Substitutions in a minibinder against an HTH hxlR-type domain-containing protein from Pseudonocardiaceae

Target sequence: MAVDGELLRQFYDLKQLFNDKWAPAILATLADGEVRRVDILSTIKSFSYGAEWSDKQTSLQDSMLARTLKRMTEEGLLVRTESDPPTFPAEVYYSLTPPMEEFLVAVGPVREWARRHKDLIARAQAHRRRSGHDRENSRSTDDAEE

Starting binder: SEEERILTALFIGTMVLSDLPGDEDDRVDAFERLLDDFGITDPDRRRELVDFFRRFLRLERAQRQ

A model of the two together, with the target as the first chain:
Amino acid sequence: MAVDGELLRQFYDLKQLFNDKWAPAILATLADGEVRRVDILSTIKSFSYGAEWSDKQTSLQDSMLARTLKRMTEEGLLVRTESDPPTFPAEVYYSLTPPMEEFLVAVGPVREWARRHKDLIARAQAHRRRSGHDRENSRSTDDAEE
Amino acid sequence: SEEERILTALFIGTMVLSDLPGDEDDRVDAFERLLDDFGITDPDRRRELVDFFRRFLRLERAQRQ
Repeated sequence: MAVDGELLRQFYDLKQLFNDKWAPAILATLADGEVRRVDILSTIKSFSYGAEWSDKQTSLQDSMLARTLKRMTEEGLLVRTESDPPTFPAEVYYSLTPPMEEFLVAVGPVREWARRHKDLIARAQAHRRRSGHDRENSRSTDDAEE
Repeated sequence: SEEERILTALFIGTMVLSDLPGDEDDRVDAFERLLDDFGITDPDRRRELVDFFRRFLRLERAQRQ
């Protein structure tokens, strides 16, 4: 595996993706294969735990999901296809691109590591959110040195 | 395989360790310990991976504005 500037940008883009509410759930949904567009939201809800998923109106959630699906497809992470053979109305399906499928297999050990280090991950995530706010309001402390 | 361990270490470094508190050197120290845990001991390979991790940290800082 080459460690170069293209890899650097890819990891940066992946990190931005994982900070998106919908993207991790979409990847989890598609990990087992192609799924119909109309089934994606209900599938996400079927394996998601948390009040935020159950409290939102379905039409608004579906519109937000659609925007993330479009972006991920444009970024080359997903494939959007129509029914084969085409009919009216056509069924729309989503799947992972082959590079994305290979990536998810290759980082399987990350899931094992993450399961053992949930507290470290939570600390890093909390610090990232706090750093974003502090940077916008920087220069309030007298002893800032770095 | 070694390539799988390297990919795993890079993923953990960029997705988790880069967000730890502290300065760049504190985060690099954590990344080097991760390399040890994953059995990545070749000095040339370690230098390459640490250089990559530093470049990622600097890219993130530059992109925040």

The site was largely helical and nonpolar. Binder helix 1 lay across target F11, F18, V110 and W113, with its D19 reaching target K15 and R128. Helix 2 touched target W113, and helix 3 covered target L8, F11 and Y12. All structures and binding effects came from evaluating computer-built interfaces, and none was measured. Each step was compared with the parent, the best design up to that point.

Step 1 was T14L, in helix 1, where the threonine rested against target F11 and had a backbone hydrogen bond with target K15. The substitution was predicted to impair binding. No reliable pose emerged, but leucine may have been too bulky here.

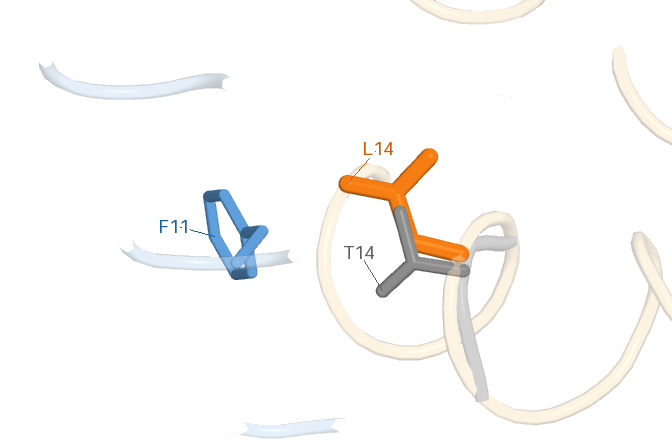
T14L beside target F11, with the old side chain in gray, the new one in orange and the target in blue. Throughout, dashed lines are the polar contacts of just the one model drawn; the text follows the consensus of the predictions, so the two can differ.

Step 2, L59S, replaced a helix 3 leucine lying against target L8 and Y12. The predicted effect was strongly negative. The variant could not be placed with confidence; a small polar serine probably left this nonpolar patch uncovered.

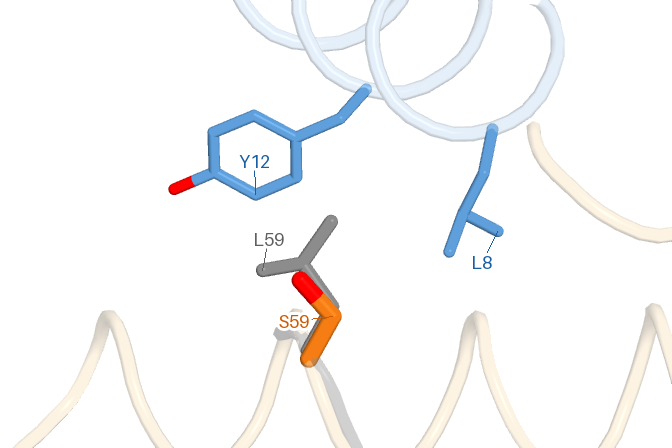
L59S, overlaid on the earlier design's pose, with target L8 and Y12.

Step 3 was L10T/L59I. Binder L10, in helix 1, touched target F11, and L59 touched target L8 and Y12. The pair was predicted to diminish binding greatly and left the pose uncertain. Both new residues branch near the backbone and suit helices less well than leucine, so either could have been responsible.

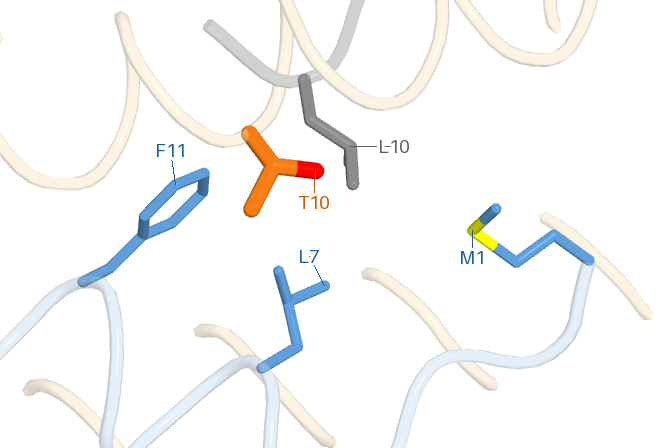
L10T with target M1, L7 and F11.

Step 4 was T8N/D44A. In helix 1, T8 sat against target P109 and V110, while D44 in helix 3 had no lasting target contact. The pair was predicted to improve binding, and this design became the parent. N8 kept the packing and added hydrogen bonds to the backbone of target A106 and V110, and binder L20 gained target A124. A44 stayed off the interface. The amide's reach to the target backbone was the likelier cause, although alanine may also have steadied its helix.

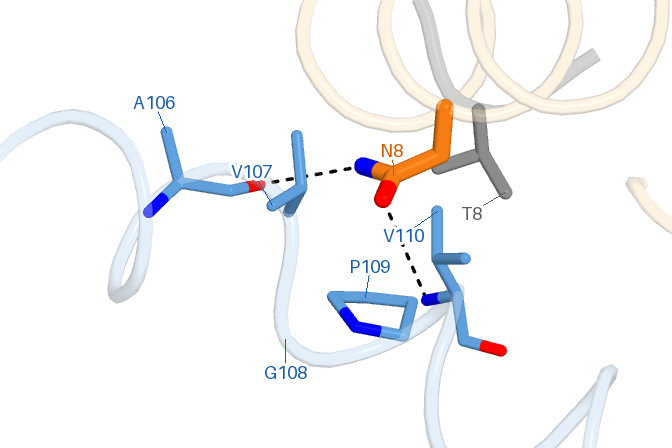
T8N with the target stretch from A106 to V110.

Step 5, L7Q/R55Q, changed a helix 1 leucine now touching target A106 and a helix 3 arginine touching target L8. It was predicted to impair binding severely. Q55 still met target L8, but Q7 lay against target M1, and binder E3 and N8 lost their hydrogen bonds to the target backbone. A polar residue at position 7 may have unseated the start of helix 1, though neither substitution was tested alone.

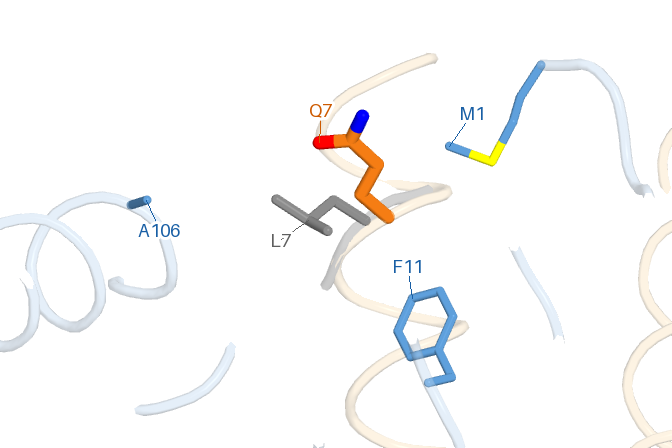
L7Q with target M1, F11 and A106.

Step 6 was N8I/I12V/R33E. Binder N8 bonded to the target backbone, I12 in the same helix leaned on target V110 and W113, and R33 in helix 2 had no regular target partner. The predicted effect was strongly negative, with no dependable pose. Isoleucine cannot make the amide's hydrogen bonds, a plausible cause that could not be separated from the other changes.

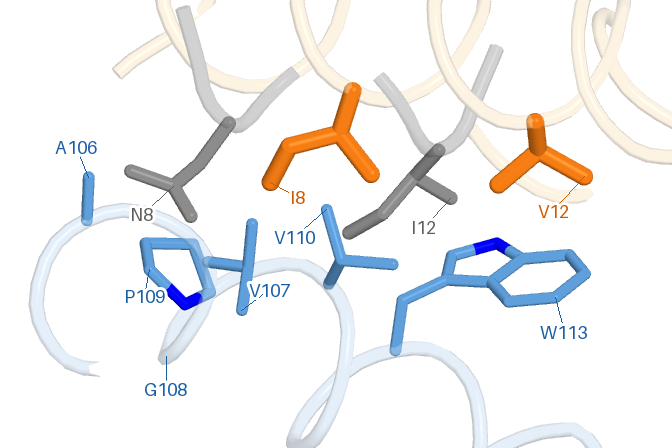
N8I and I12V with target A106 to V110 and W113.

Step 7, N8R/L20M, replaced the same hydrogen-bonding asparagine along with a loop leucine that contacted target L120 and A124. It was predicted to diminish binding sharply. The binder's placement was unresolved; arginine may have been too long for a spot so near the target backbone, and M20 may have contributed.

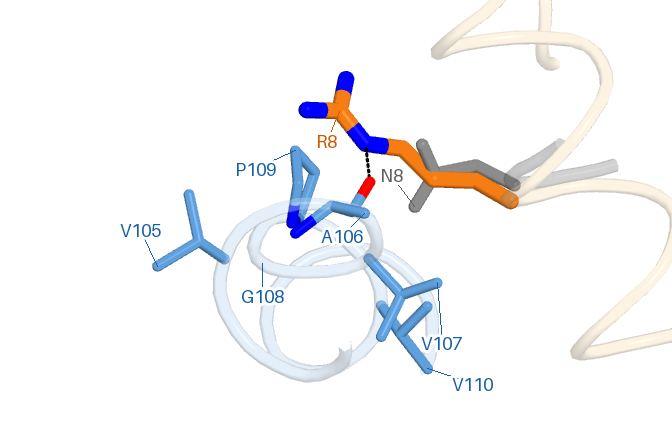
N8R with the target stretch from V105 to V110.

Step 8 was M15V, at a helix 1 methionine touching target L14 and K15. It was predicted to boost binding and was carried forward. V15 touched only target K15, and binder T14 lost its backbone hydrogen bond to that lysine, so the contacts did not explain the gain. Perhaps the shorter, less flexible side chain was easier to accommodate.

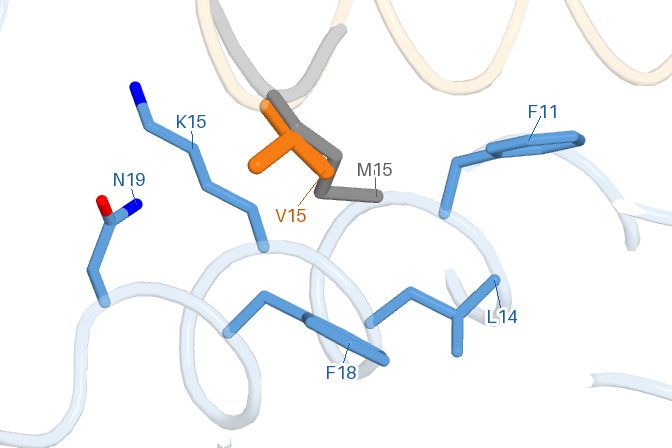
M15V with target F11, L14, K15, F18 and N19.

Step 9 was T14S/V15M/L59F. In the parent, T14 met target F11, V15 met target K15, and L59 met target L8 and Y12. The predicted effect was large and negative. S14 kept its contact, M15 spread over target F11, L14 and K15, and F59 lay on target R9 and Y12. Binder L7 lost target V107, and N8 lost its bond to target V110. Undoing step 8 probably accounted for part of the loss, which left the other substitutions hard to judge.

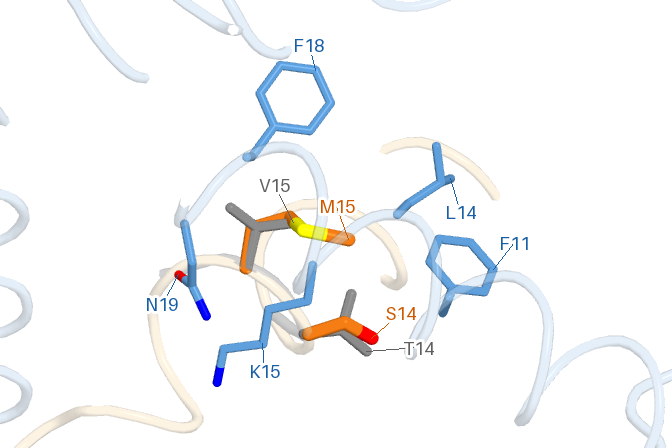
V15M and T14S with target F11, L14, K15, F18 and N19.

Step 10 was D19T/F52L/Q63E. At the end of helix 1, D19 formed salt bridges with target K15 and R128. In helix 3, F52 nestled among target V3, L7, L8 and F11, and Q63 touched target Y12. The set was predicted to impair binding greatly and gave no trustworthy pose. Removing the charge between two basic residues and shrinking a well-packed aromatic were both likely costs.

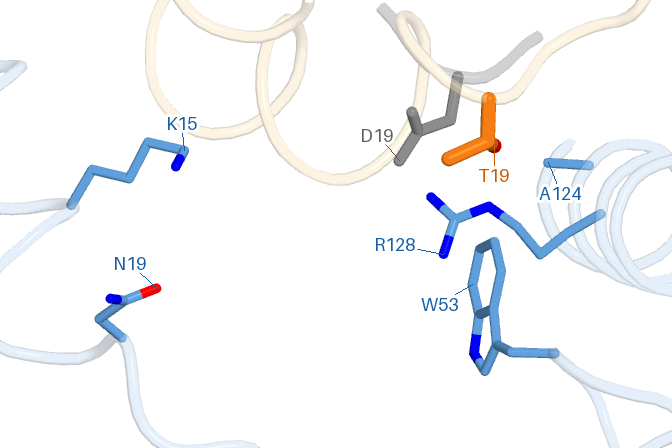
D19T with target K15, N19, W53, A124 and R128.

Step 11, I12V/V28A, trimmed the isoleucine facing target V110 and W113 and a helix 2 valine with no persistent target contact. Predicted binding was essentially unchanged, and the parent was kept. V12 held both contacts, while target W113 left binder V16 and gained packing and a hydrogen bond with binder D37. The exchange may have roughly balanced out.

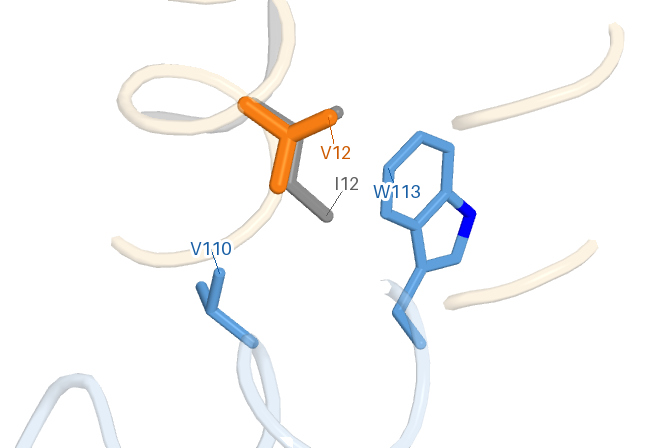
I12V with target V110 and W113.

Step 12 was E48D, shortening a helix 3 glutamate that touched target V3. The predicted effect was about neutral, and the substitution was not retained. D48 made no consistent contact and binder I6 lost target M1, suggesting that these particular contacts mattered little.

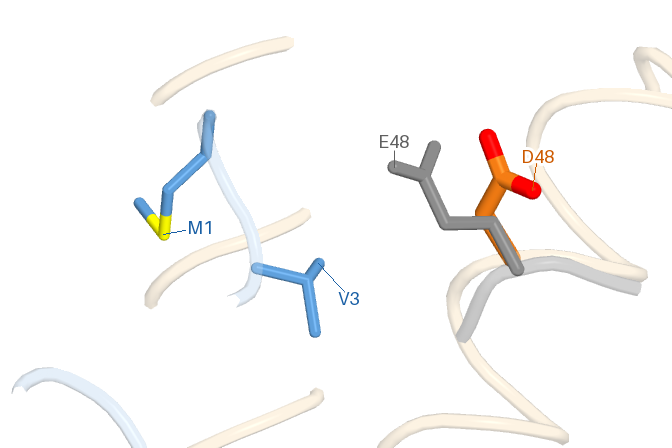
E48D with target M1 and V3.

Step 13 was F38L/F56Y/Q63E. In helix 2, F38 only grazed target P109 and W113; in helix 3, F56 lay against target F11, Y12 and K15, and Q63 against target Y12. The combination was predicted to diminish binding markedly. L38 lost touch with the target and N8 lost its bond to target V110, although Y56 added target L8 and E63 formed a salt bridge with target R9. The contacts did not readily explain so large a drop; burying the tyrosine hydroxyl was one possible cost.

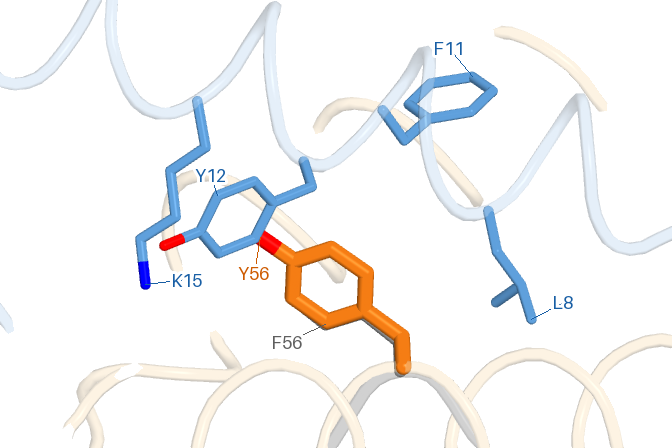
F56Y with target L8, F11, Y12 and K15.

Step 14 was L10M/I12V/L59F. Binder L10 touched target M1 and F11, I12 touched target V110 and W113, and L59 touched target L8 and Y12. The predicted effect was positive, making this the new parent. All three positions kept their partners, with M10 adding target L7 and F59 adding target R9. Binder D37 again bonded to target W113, and Q63 bonded to target R9. Broader packing apparently outweighed the loss of N8's bond to target V110 and of the I6 and V16 contacts with target M1 and W113. No single substitution could be credited.

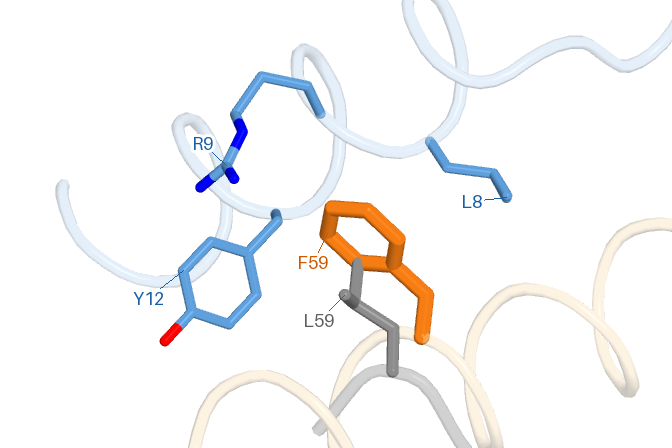
L59F with target L8, R9 and Y12.

Step 15, V12I/F59L, reverted the valine on target V110 and W113 and the phenylalanine on target L8, R9 and Y12, leaving M10 in place. It was predicted to impair binding strongly. I12 kept the same neighbours, but L59 fell short of target R9, and the hydrogen bonds from binder D37 and Q63 disappeared. M10 alone therefore seemed insufficient for the previous gain, which needed V12, F59 or both.

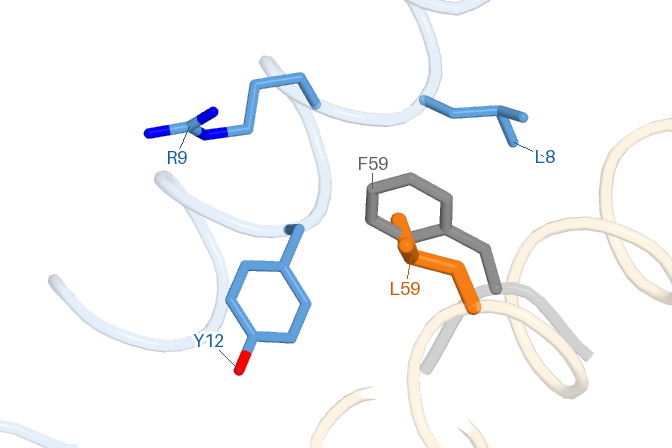
F59L with target L8, R9 and Y12.

Step 16 was R27N/F38L/Q63W. In helix 2, R27 brushed target H127 and F38 rested on target W113, while Q63 bonded to target R9 and touched target Y12. The predicted effect was strongly negative, and no convincing pose was found. Bulky tryptophan may have disrupted the bond to target R9, or leucine may have covered target W113 less well.

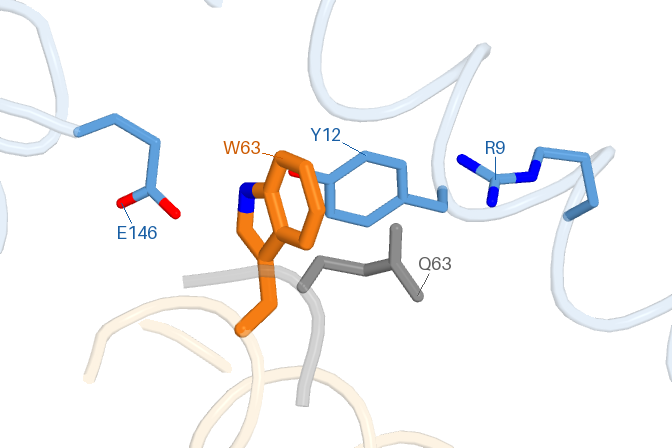
Q63W, overlaid on the earlier design's pose, with target R9, Y12 and E146.

The best design came from step 14 and carried T8N/L10M/I12V/M15V/D44A/L59F. It was predicted to bind far better than the start, with a confidently modelled interface.

Final binder: SEEERILNAMFVGTVVLSDLPGDEDDRVDAFERLLDDFGITDPARRRELVDFFRRFLRFERAQRQ

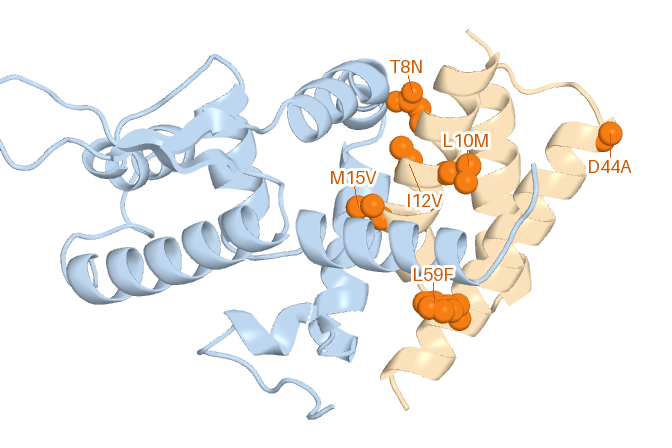
The final complex, with the target in pale blue, the binder in pale orange and side chains that differ from the start as orange spheres.

Overall, the predictions favored close nonpolar packing bordered by well-placed polar groups. In binder helix 1, that meant asparagine at 8 for the target backbone, methionine at 10 for target L7 and F11, and compact valines at 12 and 15, the former accompanying a bond from binder D37 to target W113. In helix 3, it meant a large nonpolar residue at 59, phenylalanine in the best design, and glutamine at 63 near target R9. Of the retained substitutions, only M15V was tested alone. Binder F11, F52 and F56 supplied aromatic packing, and acidic D19 and E60 paired with target K15, although positions 11 and 60 were never varied.

The predictions argued directly against leucine at binder position 14 and serine at 59. On the weaker evidence of combined substitutions, they also disfavored isoleucine or arginine at 8, polar residues at 7 or 10, and replacing binder D19, F38, F52, F56 or Q63. Added contacts alone were a poor guide to predicted binding.